The target is a flavin reductase domain-containing protein from Sphingopyxis.

Target sequence: MTNAVLPDAGDIAGALKLGLRRLAKAVVVVTAHRGDARAAMTATAVSELSLDPPSLLVCANRSASMFPLLKDGADFCVNILDGSHRAIADRCAGGAAGDARFAEGDWRQAANGGWVLGDAQASFACAFEQAHFYGTHGIFIGRVIDVRIAGEVGPLIYVDGAFRS

Starting minibinder: DNSYYKFLLLFDFDMPQSKEEITNAIEGLEEALEEHKNGEVQLSPQIVKEVKEFIEFLKKKLAKL

Computed backbone of the complex, before any changes:
Amino acid sequence: MTNAVLPDAGDIAGALKLGLRRLAKAVVVVTAHRGDARAAMTATAVSELSLDPPSLLVCANRSASMFPLLKDGADFCVNILDGSHRAIADRCAGGAAGDARFAEGDWRQAANGGWVLGDAQASFACAFEQAHFYGTHGIFIGRVIDVRIAGEVGPLIYVDGAFRS
Amino acid sequence: DNSYYKFLLLFDFDMPQSKEEITNAIEGLEEALEEHKNGEVQLSPQIVKEVKEFIEFLKKKLAKL
Repeated sequence: MTNAVLPDAGDIAGALKLGLRRLAKAVVVVTAHRGDARAAMTATAVSELSLDPPSLLVCANRSASMFPLLKDGADFCVNILDGSHRAIADRCAGGAAGDARFAEGDWRQAANGGWVLGDAQASFACAFEQAHFYGTHGIFIGRVIDVRIAGEVGPLIYVDGAFRS
Repeated sequence: DNSYYKFLLLFDFDMPQSKEEITNAIEGLEEALEEHKNGEVQLSPQIVKEVKEFIEFLKKKLAKL
């Protein structure tokens, strides 16, 4: 069977892309740092992993600006964006390059020496644990060493190719 | 084909903009293709096509910088 009525569904990968439009996701900004280098990336491919040890994972494309840092074992932070953070999401998705991605927002240093957004819904500082490579992506597992929570629940949502709040 | 930006943004939201970012992106994608060629990574024919097309797009973008 084929999903030929949809423009991008010529094979299983295309069908997966179309199906994932239905999966509503909280938008995050992942930050990574190693030495004096830092990077930020808007993402939705984040998951809880375990509570013992407390851990998260992030998937990143090999083309992602932070991929070299993550490949080298950088510690990272996951920032769940608030509904009001659309401009930050746009900057960290490519609206700005490099360190200019940090020019807007209440960025603060976290317990792992990395960068968290002070008014994020929640922020998780992670110590790097493992990396696994699969297809065009890497899976980066971090042990959560600090958690910040702010405000009332109101995350920025991505569904059907669009931001919603 | 404009769909590959949507594909990349669906899994992550990182369009490279600087010369360094674009260079790193090309290298990462070329590594994925080489690993596929030698059997270390499994990519479908459609994904291989999309990756190659994105690399060409990035090379053109880099040449304009």

Every structure and outcome here is a model's prediction rather than an experimental result.

In the first step, the F11N/A25S/A32W variant's predicted affinity for the target increases. In the binder's first helix, A25 rests against target S63, whereas serine adds a hydroxyl that hydrogen bonds to the backbone of S63 and S65. The large W32 ring keeps alanine's contact with target R62 and reaches G135 and T136 as well. In the binder's loop, N11 gives up phenylalanine's packing on target L20 and H137. The helix gains plausibly outweigh that loss, though no mutation is tested alone. All three are carried forward in the running best.

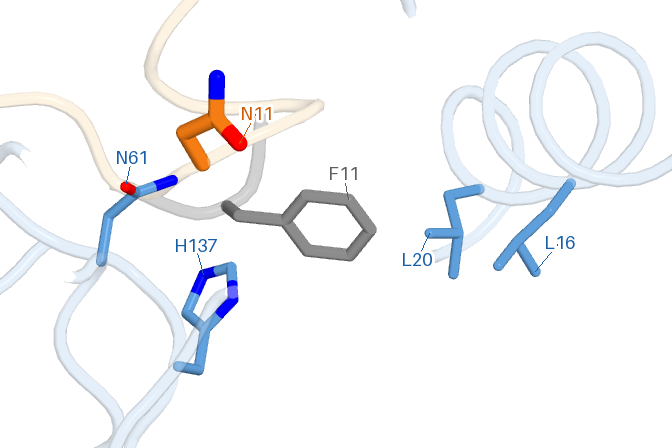
F11N near target L20 and H137, with the old side chain gray, the new one orange and target residues blue. Each close-up shows one of several predicted models, with close polar atoms joined by dashes; only those that persist from model to model count as bonds in the text.

As for D12E/Q17L/E21I, the binder ends up binding far worse in the model, and the running best stands. Beforehand, binder D12 lies against target A43, Q17 hydrogen bonds to the backbone of target G94, and E21 bonds to the backbone of target G98 while forming a salt bridge with R101. The variant cannot be placed reliably, but leucine and isoleucine side chains could not supply those polar bonds.

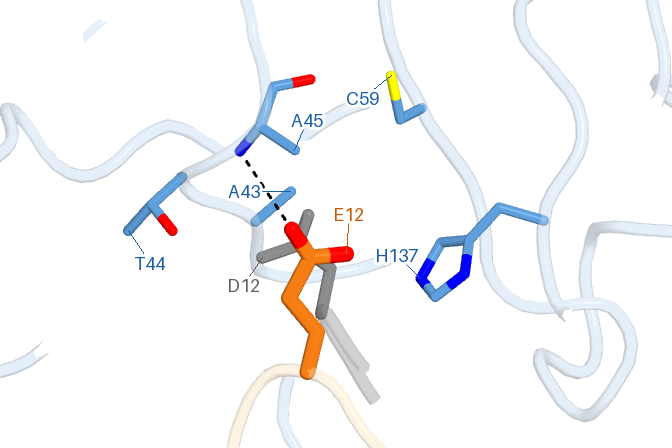
D12E beside target A43, T44 and H137.

Modeling suggests that, upon N2D, the binder retains about the same affinity. Neither residue at this loop position holds a steady target contact, so the added charge presumably has nothing to act on. Binder N11 picks up a contact with target A45 without evident benefit, and N2 stays.

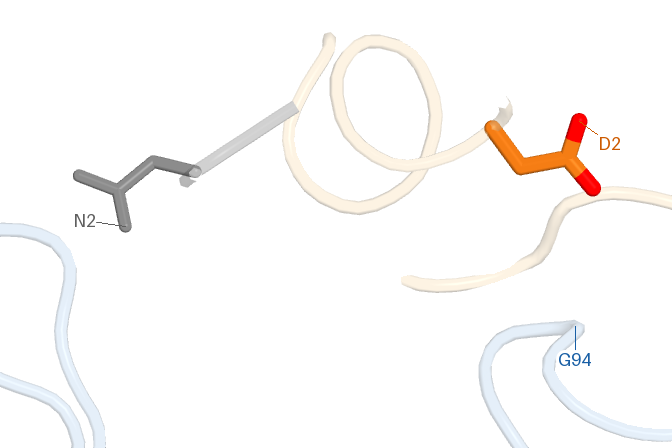
N2D and target G94, with the old binder laid onto the new pose.

N11F/Q17E appears strongly detrimental to predicted binding and is dropped. The model settles on no convincing complex. Glutamate lacks the amide donor with which binder Q17 can bond to the target's G94 backbone. That is one possible cause, though the restored phenylalanine may also contribute.

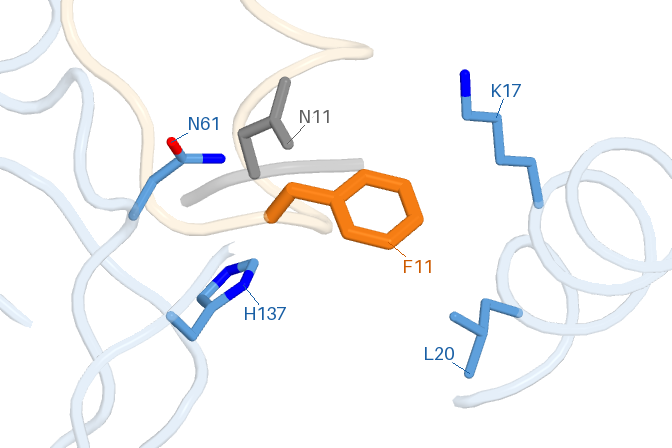
N11F among target K17, L20, N61 and H137.

Here is the prediction for Y5F/D12M/E31R: it binds the target worse, and is set aside. Binder Y5 only grazes target Y158, but D12 sits on target A43 and E31 pairs with target K71. Arginine would turn that attraction into a meeting of positive charges. Without a dependable structure for the variant, this remains an inference.

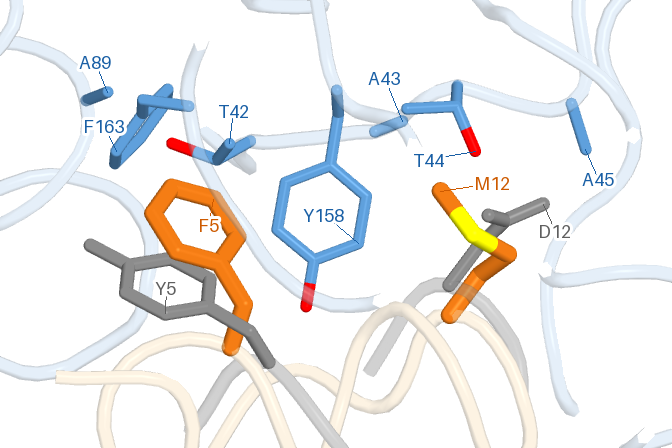
D12M and Y5F with target A43, T44, Y158 and F163.

With N11F/L29V/E35R on the binder, predicted binding is sharply down against the running best, which is kept. Binder L29 leans on target S63, and E35 forms salt bridges with target R62 and K71. The new contacts are uncertain, but valine has less reach, and arginine would probably be repelled by this basic patch.

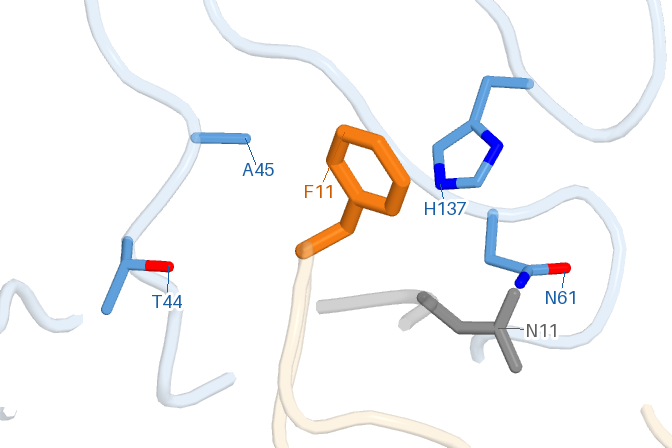
N11F near target T44, A45, N61 and H137.

The E21G/K61Q variant's computed affinity decreases greatly, and it is discarded with no clear binding mode. Binder K61, in the second helix, has no lasting target contact. Suspicion therefore falls on glycine at 21, which removes the carboxylate facing target G98 and R101 and may also loosen the first helix.

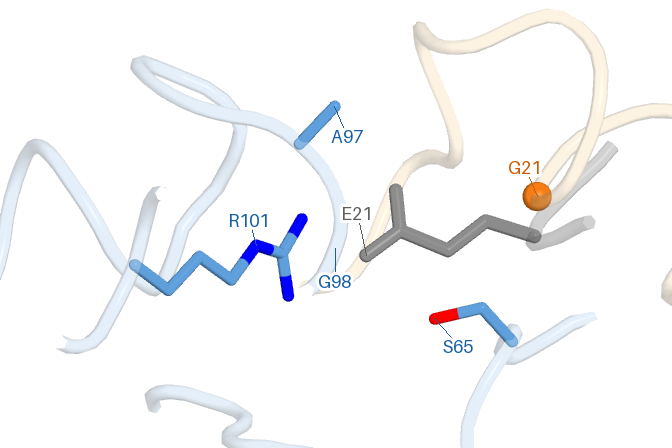
E21G beside target S65, G98 and R101.

As for F13H/E21Q/Q46N, the binder is expected to bind far worse, so nothing is kept. In the running best, F13 brushes target T42 and A93, while Q46 has no steady partner. The variant's placement is unresolved. Histidine makes the ring at 13 more polar, and glutamine at 21 lacks the charge to pair with target R101; either could matter.

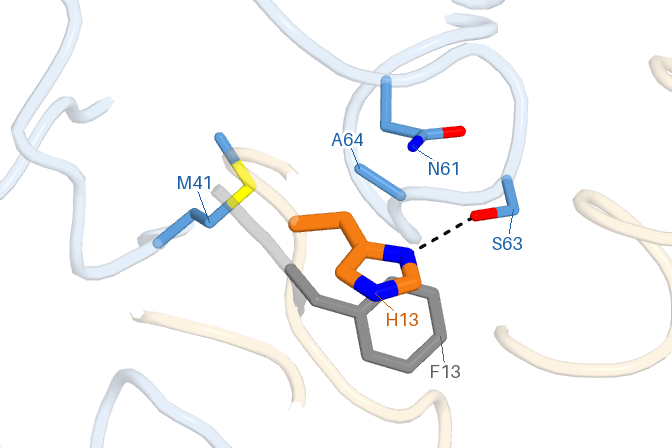
F13H with target M41, N61, S63 and A64.

Modeling suggests that, upon L8Y/E21K/I47M, the binder loses much of its affinity, and the running best is unchanged. Binder L8 has no stable target contact and I47 only skims target T136. No trustworthy complex emerges, but the likeliest problem is lysine at 21, which would bring a positive charge toward target R101.

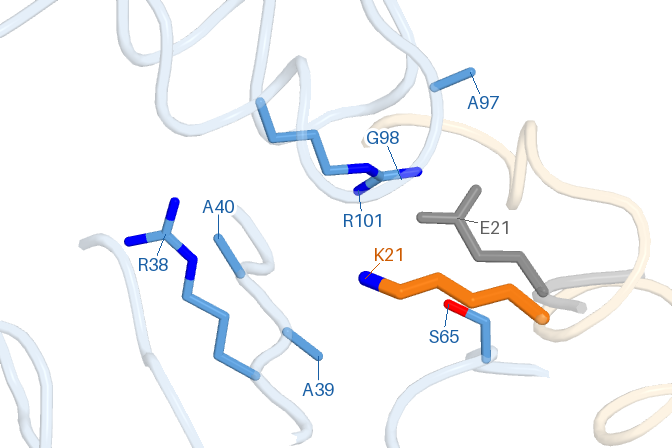
E21K near target S65, G98 and R101, with the variant laid onto the earlier design's pose.

Y5K/F13V/E21D appears highly detrimental to modelled binding and is rejected. The binder loses aromatic rings that lightly touch target Y158 (from Y5) and T42 and A93 (from F13). Aspartate keeps the charge at 21 but is a methylene shorter, perhaps too short for target G98 and R101. The model offers no firm structure to separate these explanations.

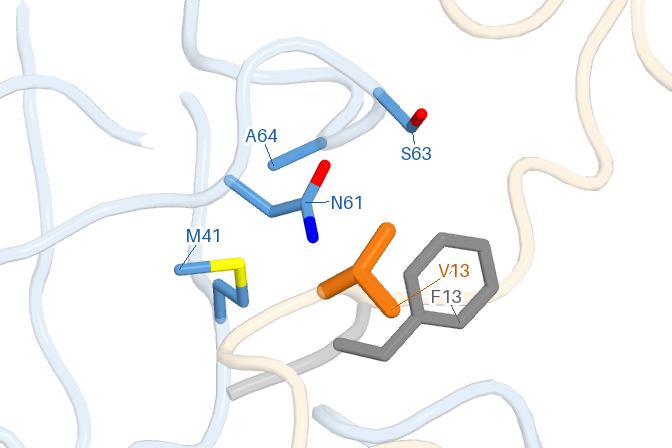
F13V near target M41, N61 and A64.

For D12Y/W32S, the prediction is that it binds the target worse, so D12 and W32 remain. The variant's position is uncertain. Serine could hardly cover target R62, G135 and T136 as tryptophan does, and tyrosine may be too bulky for aspartate's place beside target A43.

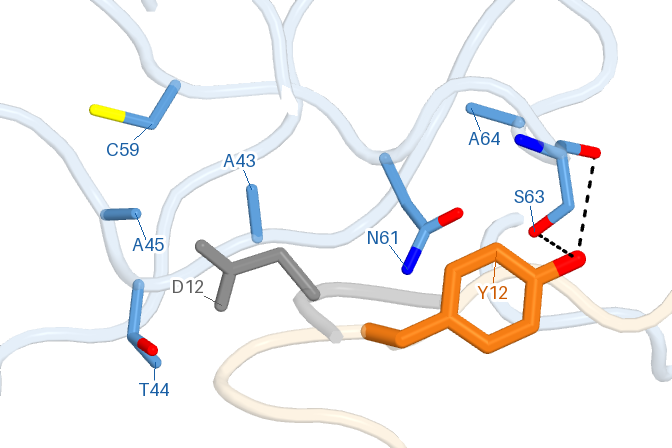
D12Y among target A43, C59 and N61.

With Y4F/F7L on the binder, predicted binding is up by a wide margin, making this the running best. Direct contacts explain little: loop position 4 has no steady target contact before or after, and L7 just brushes target A13 and T136, where F7 had no regular partner. Elsewhere, binder K6 gains a backbone hydrogen bond with target K17, D12 bonds to target N61, and F13 settles on target A43, although D14 loses its bond to the target's S65 backbone. The pair may help the whole loop seat itself.

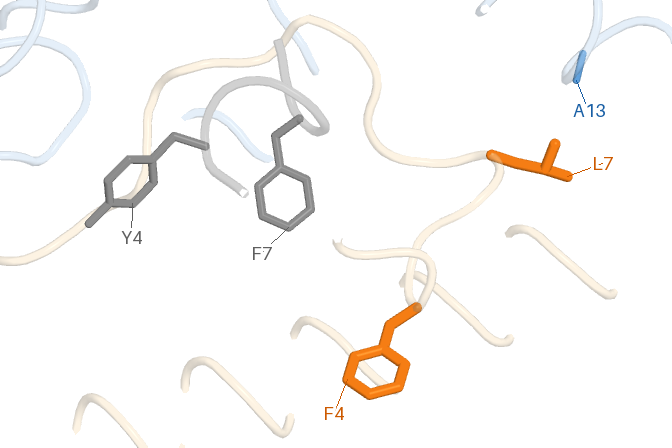
F7L and Y4F with target A13, the old binder laid onto the new pose.

The D14A/P16Y variant's predicted affinity decreases steeply, and it is not adopted. Binder D14 lies against target M41, hydrogen bonds to S65 and forms a salt bridge with R101. Alanine's side chain can make neither polar interaction. Binder P16 only grazes target S65 and R101, but its ring may restrain the loop. With no reliable complex, both losses remain candidates.

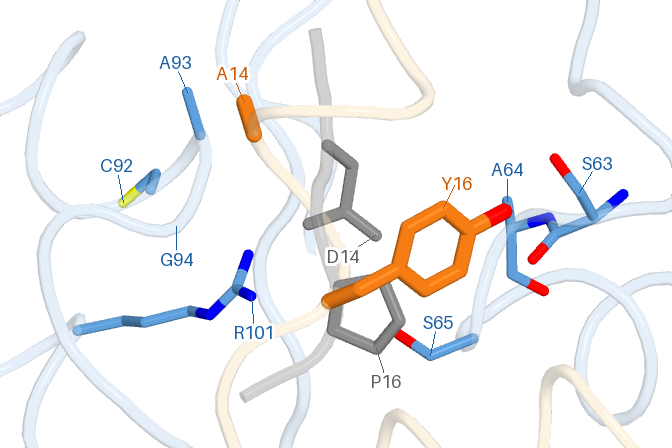
D14A and P16Y near target S65 and R101, with the variant laid onto the earlier design's pose.

As for L9F, the binder ends up binding better in the model, and the mutation joins the running best. Binder L9 makes glancing contact with target K17, N61 and S63, whereas F9 has a backbone hydrogen bond with K17. This mutation stands alone and earns the credit. Since the ring cannot make that bond itself, it presumably helps position the loop's main chain.

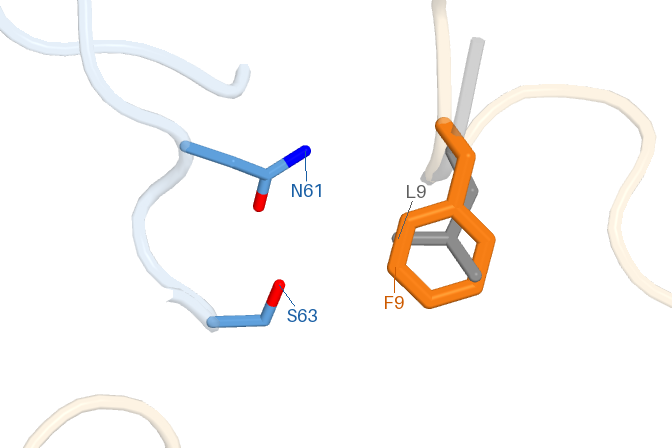
L9F beside target N61 and S63.

Modeling suggests that, upon L8F/D12S/W32V, the binder loses a great deal of affinity, and the mutations are dropped. Binder position 8 trades a backbone hydrogen bond with target N61 for packing on A13, G14 and K17, while F9's backbone bond moves from target K17 to N61. S12 loses aspartate's bonds to target N61 and H137, and V32 touches target R62 but no longer T136. The new contacts apparently cannot repay these losses.

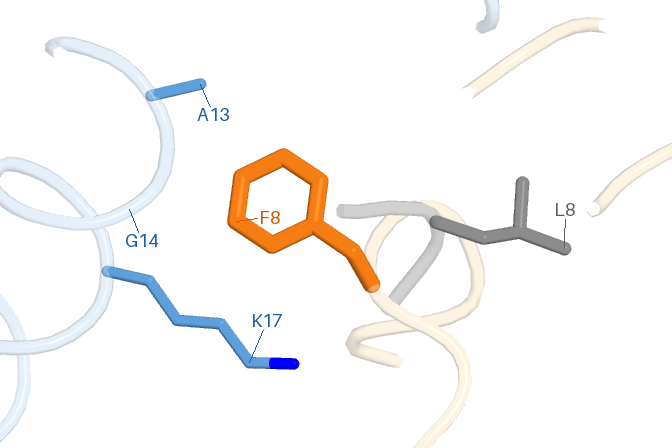
L8F with target A13, G14 and K17, the old binder laid onto the new pose.

F13I/E21Q appears very detrimental to computed binding and is not retained. By now binder F13 nestles against target T42, A43, T44, Y158 and F163. The variant cannot be located with confidence, but branched isoleucine probably fits this partly aromatic pocket poorly, and glutamine again forfeits the salt bridge to target R101.

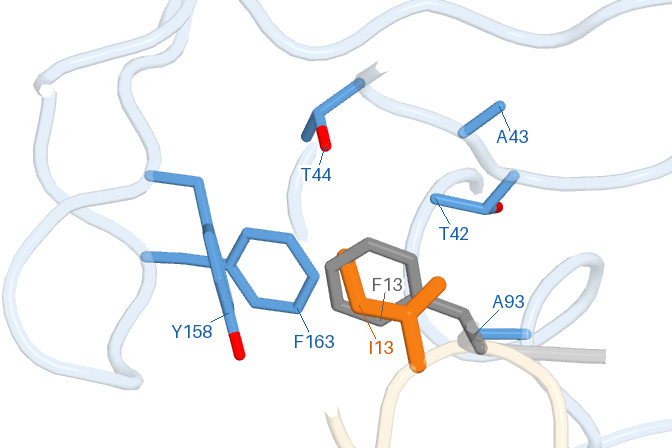
F13I among target T42, A43, T44, Y158 and F163.

Here is how F9Q/F13V fares: it is predicted to bind far worse, and the running best holds. Binder Q9 merely grazes target K17, without the backbone bond. V13 only skims target T42, C92 and A93, losing the ring's contacts with Y158 and F163, and binder D12 lets go of target N61. With E21 untouched, the result suggests that one or both loop phenylalanines matter in their own right.

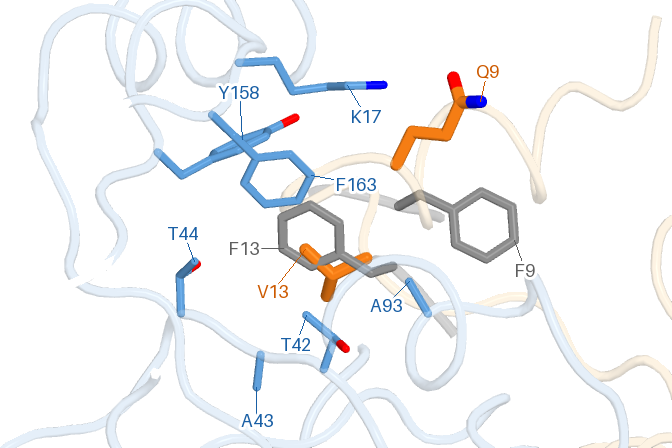
F13V and F9Q with target K17, T42, Y158 and F163.

With Y5F/F9L/D12S on the binder, predicted binding is far below the running best, and the variant is discarded. Binder F5 loses tyrosine's faint contact with target K17, and L9 loses the backbone bond to it. S12 brushes the target around M41 and N61 but lacks aspartate's hydrogen bonds. New bonds from binder N11 to target H137 and from F13 to the target's T42 backbone seem insufficient compensation.

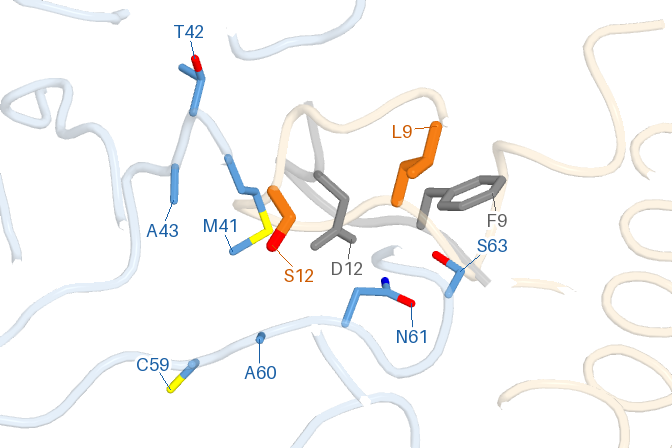
D12S and F9L near target M41, A43, N61 and S63.

The overall best design carries Y4F/F7L/L9F/F11N/A25S/A32W. It is predicted to bind far better than the start, with a confidently modelled interface.

Final sequence: DNSFYKLLFLNDFDMPQSKEEITNSIEGLEEWLEEHKNGEVQLSPQIVKEVKEFIEFLKKKLAKL

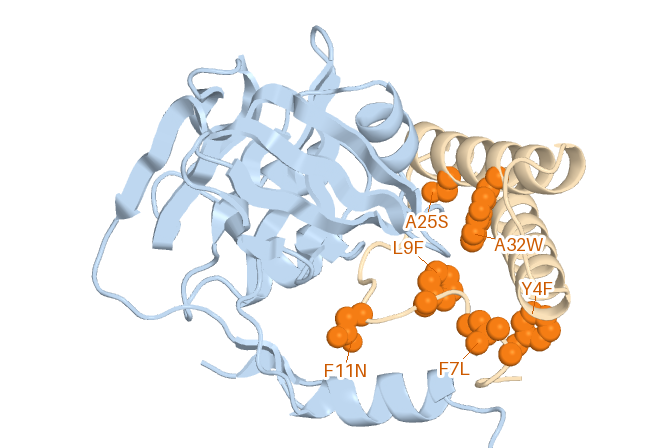
The whole final complex, with the target pale blue, the binder pale orange and side chains that differ from the start as orange spheres.

The predictions favor a binder whose loop and first helix share the interface. In the loop, they favor phenylalanine at 9, supporting a backbone bond to target K17; aspartate at 12 for target N61 and H137; phenylalanine at 13 against target Y158 and F163; aspartate at 14 for target S65 and R101; and glutamine at 17 for target G94. In the helix, they favor glutamate at 21 for target R101, a small hydroxyl at 25 for the target backbone at S63 and S65, a broad ring at 32 over target R62 and T136, and acids at 31 and 35 facing target K71 and R62. Most of these preferences are inferred from combined mutations. The predictions argue against removing or reversing those negative charges, replacing D12, or shrinking the aromatic side chains at 9, 13 and 32.